Fitting a helical minibinder to an acidic surface of TsaE

A binder at this site has to cover nonpolar side chains on a strand and a neighbouring helix, while also accommodating the acidic residues and exposed backbone around them. Burying the former is generally favorable, whereas taking water from the latter is costly unless they find new partners. The target is the tRNA threonylcarbamoyladenosine biosynthesis protein TsaE from Alphaproteobacteria, and the binder has 74 residues.

Target sequence: MSGPAGRCSIFLADEAATIAFGARLADLLEAGDCLLLNGDLGMGKSTLARALIRARAGAPDLDVPSPTFTLVQAYETVPPIFHFDLYRLGDPSELVELGLDEALSEGISLIEWPERGGDELPGDAIAITFAEEGAGRRLVLSAPDAVVTRLSPAFSDLAT

Starting binder sequence: SSARAAGLAFLRAFLLISRMRQRHILGVTPEQVGEIRAEFEALVAFLKEQGSDPEYVAALEEQMEPLLREADRE

Predicted starting complex, target first:
Amino acid sequence: MSGPAGRCSIFLADEAATIAFGARLADLLEAGDCLLLNGDLGMGKSTLARALIRARAGAPDLDVPSPTFTLVQAYETVPPIFHFDLYRLGDPSELVELGLDEALSEGISLIEWPERGGDELPGDAIAITFAEEGAGRRLVLSAPDAVVTRLSPAFSDLAT
Amino acid sequence: SSARAAGLAFLRAFLLISRMRQRHILGVTPEQVGEIRAEFEALVAFLKEQGSDPEYVAALEEQMEPLLREADRE
Repeated sequence: MSGPAGRCSIFLADEAATIAFGARLADLLEAGDCLLLNGDLGMGKSTLARALIRARAGAPDLDVPSPTFTLVQAYETVPPIFHFDLYRLGDPSELVELGLDEALSEGISLIEWPERGGDELPGDAIAITFAEEGAGRRLVLSAPDAVVTRLSPAFSDLAT
Repeated sequence: SSARAAGLAFLRAFLLISRMRQRHILGVTPEQVGEIRAEFEALVAFLKEQGSDPEYVAALEEQMEPLLREADRE
């Protein structure tokens, strides 16, 4: 049984702040972590995912295309990172065929458009919801309390 | 189970594509490209034999094909 859900609200003034936040998260995520990225197109979801992957790989120029057509891209980081884009997902059960359970067990999963995954997605995932706020973005992070505590070094100076 | 085996094969195929995409950073040798090609082809054959969704299998092939072609030109 998961512990109580924790929440944190984070303000990111611009794209550089999103990139920095992604890099900070990269240091703190572990195998088994699943990061759900909620928000409209153009809110910075892919920017965050790319920054995180680049930082974990130690490769700031790594090409990180959106996996819209393939549904999944994998990165040989330690642990591996599996980047899902579920926009084109036909049915949530297809996630099993694409190896979601194995990805959750073997590495870090980053999932864009998670609403398409329905009940196949873990209920105790790390959910980030992006919204506009002025010229910047407001991110609401939700996860079990213990996970919020573990991730707090990435955002403790940004929480408002 | 065969669903679990197909899932592992997809993930391994995705990782091989990633290794090819990053081949210059990782120092992948031409001999290793040959090994990656052979393993990828075996995974695709396995997925086809298992009756995996042809759209997903085609997506693997479409990503890998240009990477292998470029590596062969090097």

The binder engages mainly through helix 1, with support from helix 3 and the loop before it. All structures here are computed, and every outcome is an assessment of a predicted interface, with nothing measured. Each variant makes one substitution in the incumbent, the best design so far, and is compared with it.

1. F14L replaces a phenylalanine on binder helix 1 that rests against V72 in the target's strand. Its predicted effect, relative to the starting design, is a large improvement in binding. Leucine keeps the V72 contact, binder F10 now reaches V72 too, and binder R4 gains a salt bridge to target D101. The smaller side chain probably lets the helix settle more comfortably. This variant becomes the incumbent.

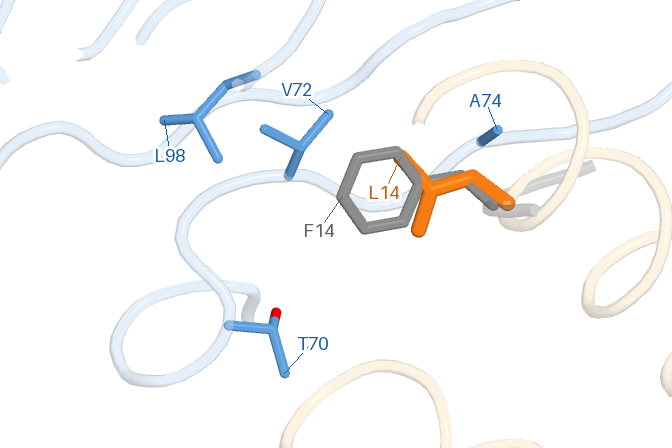
F14L with target T70, V72, A74 and L98, showing the old side chain in gray, the new one in orange and target residues in blue. Throughout, dashed lines are the polar contacts of just the one model drawn; the discussion ignores those that don't recur across predictions.

2. E55D shortens an acidic side chain on binder helix 3 that forms a salt bridge with target R88. The variant is expected to bind about as well as the incumbent. Aspartate finds no lasting partner, which suggests that the bridge contributes little. E55 stays.

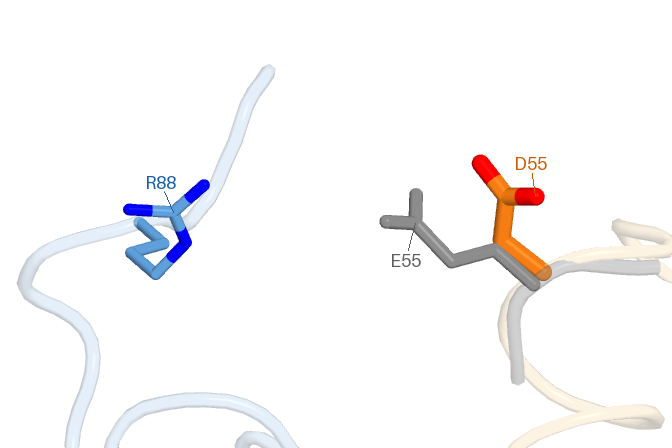
E55D with target R88.

3. L11V trims a helix 1 leucine that sits among target F82, G99, E102 and A103. Adding it to the binder should leave predicted binding about the same. Valine loses A103 but keeps the others, apparently enough to cover this patch. L11 is retained.

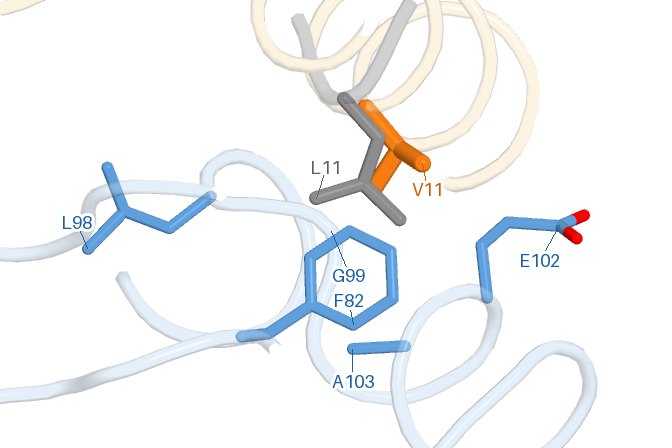
L11V with target F82, L98, G99, E102 and A103.

4. R21H changes a helix 1 arginine that only grazes target D63, P65, Q73 and A74. When it is introduced, the modelled complex is about as tight as before. Histidine makes no persistent contact, so there seems to be little to lose here. R21 stays.

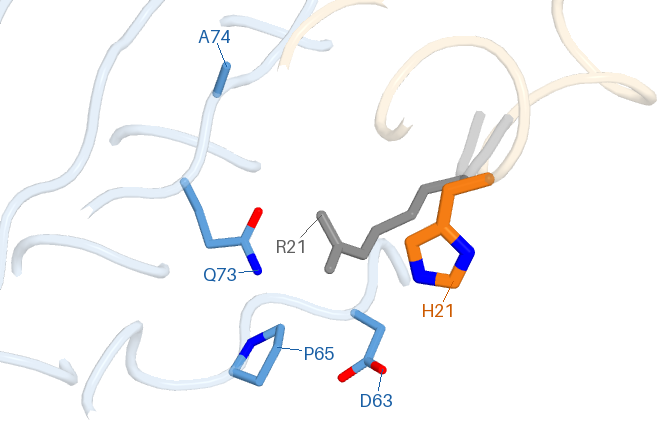
R21H with target D63, P65, Q73 and A74.

5. S18M replaces a helix 1 serine that hydrogen-bonds to the target backbone at A74 and E76 and lies against Y75. The computed effect is a large loss of binding. Methionine touches target Q73, A74 and Y75 but makes neither hydrogen bond. Binder R4 also loses its bridge to D101, and binder L15 and R19 lose their packing against F82 and E76, respectively. A longer, nonpolar side chain probably leaves polar groups unsatisfied and displaces the helix. S18 is kept.

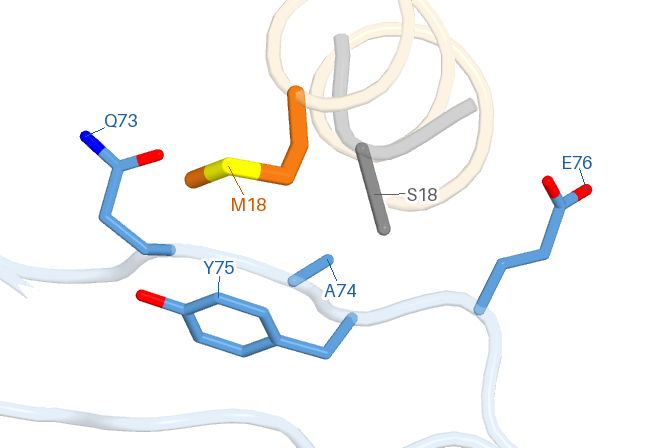
S18M with target Q73, A74, Y75 and E76.

6. L11M puts a flexible, unbranched side chain in place of the leucine contacting target F82, G99, E102 and A103. This variant is predicted to match the incumbent roughly. Methionine keeps F82 and E102 and trades the others for E106, while binder F10 leaves target V72. The changes may offset one another, and L11 remains.

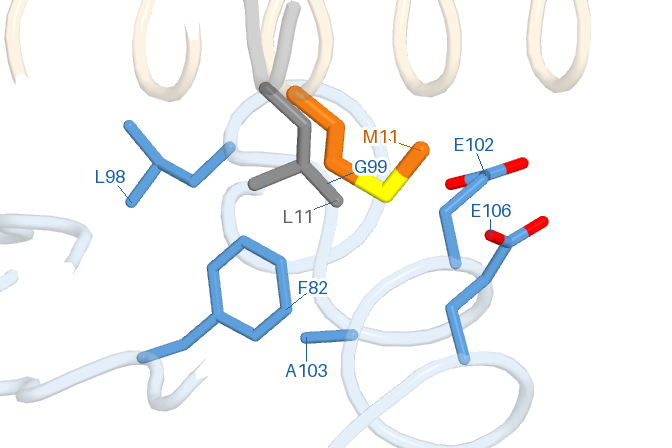
L11M with target F82, L98, G99, E102, A103 and E106.

7. R4N removes the charge from an arginine near the start of helix 1 that is salt-bridged to target D101. The substitution should make little difference to computed binding. Asparagine merely brushes target D101 and E102, so the bridge looks dispensable, as ion pairs exposed to water often are. R4 stays.

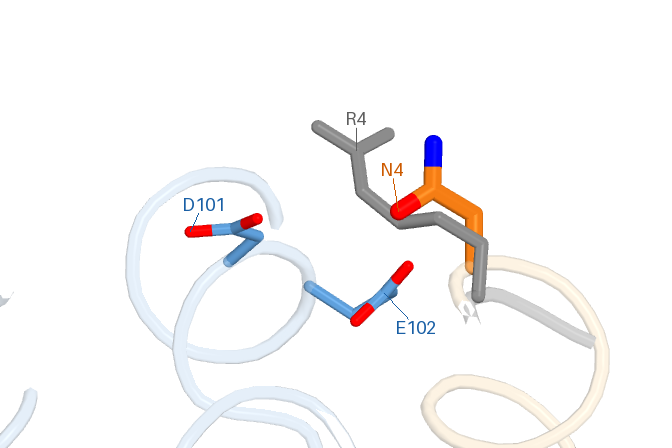
R4N with target D101 and E102.

8. L15M changes a helix 1 leucine lying against target strand residues A74 and F82. With it in place, the predicted complex is tighter. Methionine keeps both contacts and extends to target E76 and P80, so its reach and flexibility probably suit this surface. Elsewhere, binder R4 swaps its D101 bridge for one to E106 and touches E102, and binder L8 meets E106. Target E76 loses its backbone hydrogen bond with binder S18 and its packing with binder R19. L15M is carried forward.

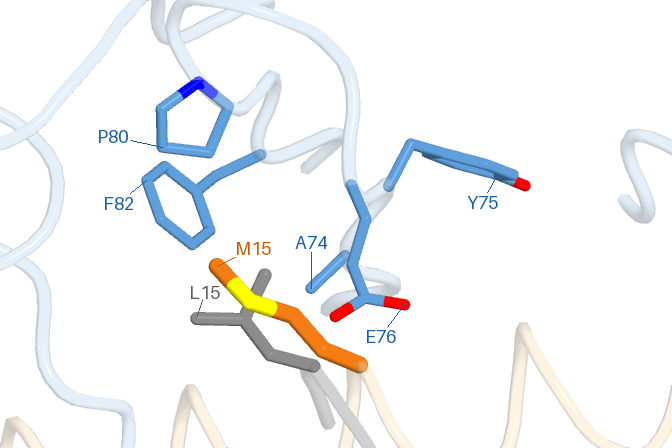
L15M with target A74, Y75, E76, P80 and F82.

9. Q22N shortens a helix 1 amide that contacts target loop residues L62 and D63 and hydrogen-bonds to the D63 backbone. Its predicted effect is to improve binding. Asparagine preserves these interactions, and binder S18 gains contact with target Y75. The shorter side chain may make the same bond with less loss of freedom, though the contacts alone hardly explain the gain. Q22N joins the incumbent.

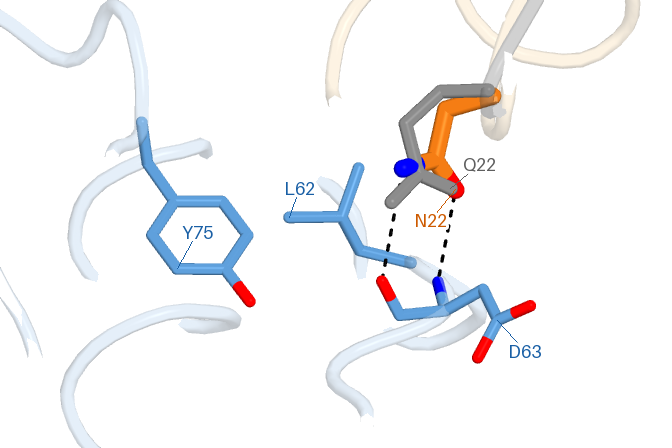
Q22N with target L62, D63 and Y75.

10. G7R adds a long, positive side chain where helix 1 has only glancing contact with target G99 and E102. The variant is expected to bind about as tightly as the incumbent. Arginine lies against target E97, G99 and E102, and both it and binder R4 form salt bridges to E102. However, the backbone of binder D53 loses its hydrogen bond to E97, perhaps cancelling the benefit. G7 is kept.

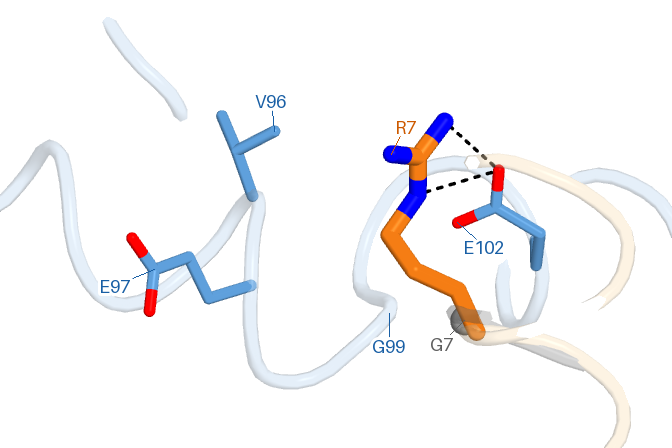
G7R with target V96, E97, G99 and E102.

11. I25L moves the branch point of a side chain late in helix 1 that touches target loop residue D61. This should leave modelled binding essentially unchanged. Leucine reaches target L62 as well, but extra contact at this edge seems to count for little. I25 stays.

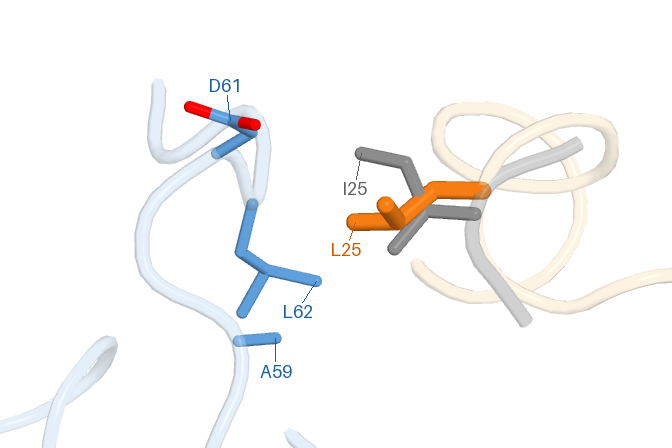
I25L with target A59, D61 and L62.

12. M15W puts a large aromatic group in place of the methionine spanning target A74, E76, P80 and F82. When it is introduced, the predicted complex is weaker. Tryptophan contacts only Y75 and E76, and binder R12 loses its salt bridge to E76. Binder L14 gains target T70, but binder D53 comes near the like-charged E97. The rigid ring probably cannot fit where methionine reaches toward F82. M15 is retained.

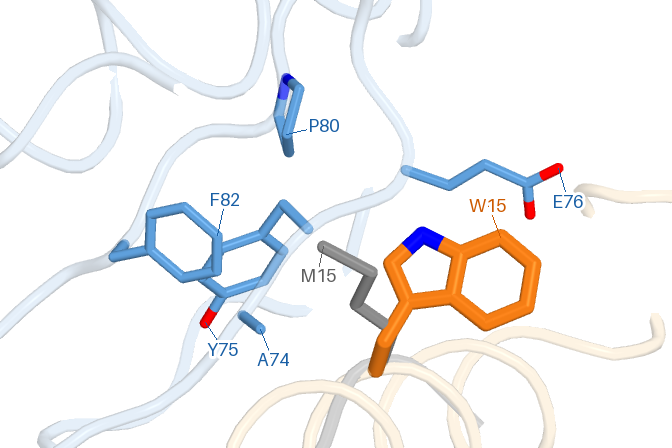
M15W with target A74, Y75, E76, P80 and F82.

13. R4Y replaces the arginine that now leans on target E102 and forms a salt bridge with E106. It does essentially nothing to predicted binding. Tyrosine keeps E102 and hydrogen-bonds to target S105 and E106, so neutral polar contacts appear to serve as well as a charge. R4 remains.

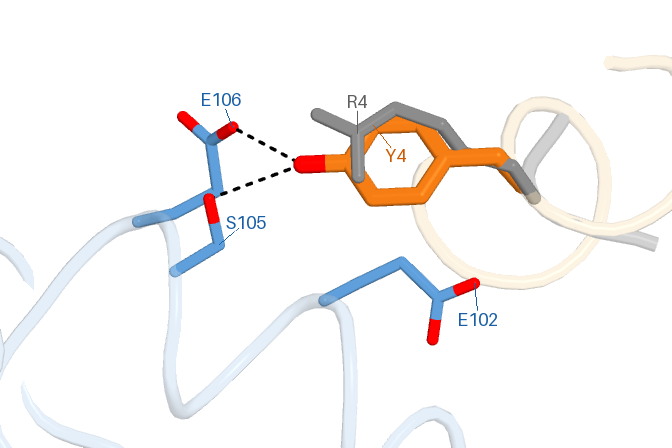
R4Y with target E102, S105 and E106.

14. R4K keeps the positive charge beside target E102 and E106 but shortens its reach. The variant is computed to bind about as well as the incumbent. Lysine touches E102 without bridging to E106, again suggesting that an ion pair here is optional. The incumbent is unchanged.

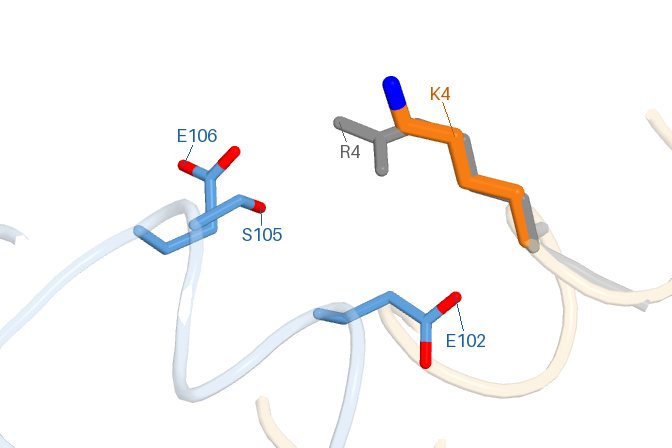
R4K with target E102, S105 and E106.

15. S18F substitutes an aromatic ring for the serine that hydrogen-bonds to the target's A74 backbone and touches Y75. Adding it is predicted to weaken binding. Phenylalanine contacts target L62, Y75 and E76 but offers no hydrogen bond, and binder D53 approaches the negative charge of target E97. The added nonpolar contact apparently fails to repay the lost polar one. S18 stays.

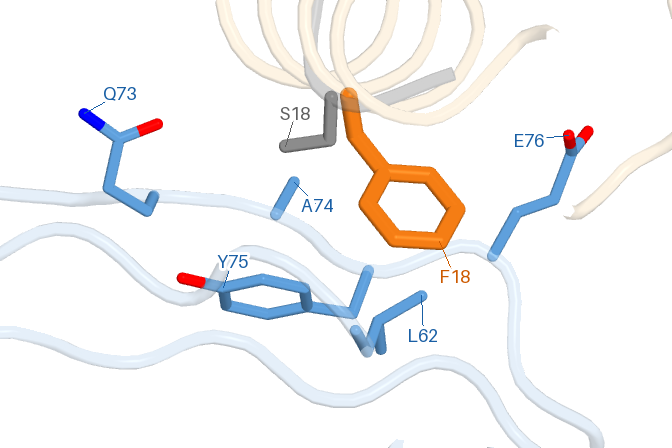
S18F with target L62, Q73, A74, Y75 and E76.

16. S18Q exchanges the same serine, with its A74 backbone bond and Y75 contact, for a longer amide. With glutamine in place, the modelled complex is about equally tight. It both touches and hydrogen-bonds to target Y75, while binder Q63 gains contact with target T70. Since glutamine is close to methionine in size, polarity probably matters more here than size alone. S18 is kept.

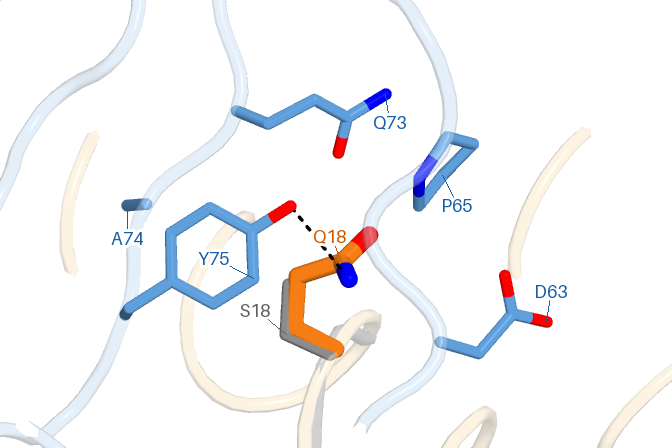
S18Q with target D63, P65, Q73, A74 and Y75.

17. R12K changes a helix 1 arginine that forms a salt bridge with target E76. The predicted effect on binding is negligible. Lysine makes the same bridge, so either positive group seems adequate. R12 stays.

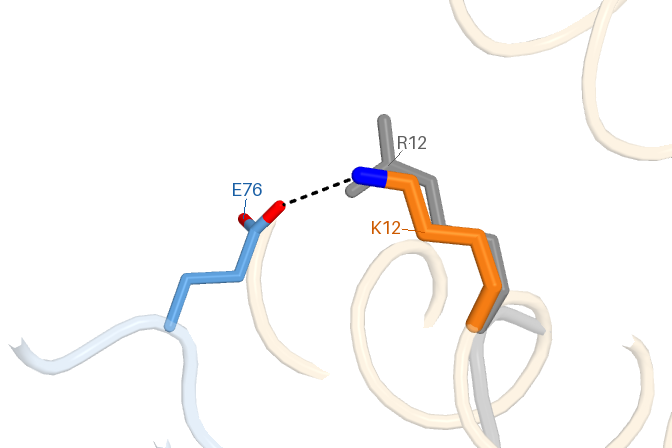
R12K with target E76.

The best design of the series combines F14L, L15M and Q22N. It is predicted to bind far better than the starting design, and its interface is modelled with confidence.

Final binder sequence: SSARAAGLAFLRALMLISRMRNRHILGVTPEQVGEIRAEFEALVAFLKEQGSDPEYVAALEEQMEPLLREADRE

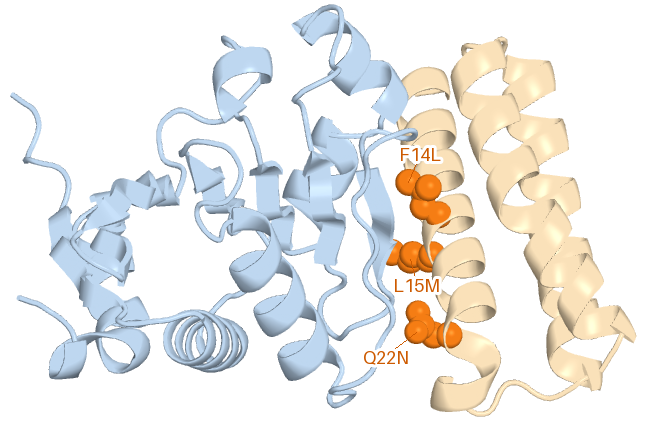
The final complex, with the target in pale blue, the binder in pale orange and the side chains changed by F14L, L15M and Q22N as orange spheres.

For this target, the predictions favor a helix with a nonpolar centre of moderate bulk. Binder F10 and L11 cover the region around target V72, F82 and L98, and position 11 also accepts valine or methionine. At binder position 14, leucine suits target V72 much better than phenylalanine does. At position 15, methionine reaches across target A74, E76, P80 and F82 and is preferred to both leucine and tryptophan.

Beside this centre, the predictions favor hydrogen bonding: serine or glutamine at binder position 18, facing target A74 and Y75, and asparagine over glutamine at position 22, facing the D63 backbone. Binder D53, Y56 and Q63 add hydrogen bonds to target E97, E94 and Q73, respectively, though no variant tests them. The substitutions tried at binder positions 4, 7, 12, 21, 25 and 55 change little, so extra salt bridges seem to offer scant reward even on this acidic surface. The choices to avoid, by these predictions, are large aromatic rings at positions 14 and 15 and bulky nonpolar side chains at position 18.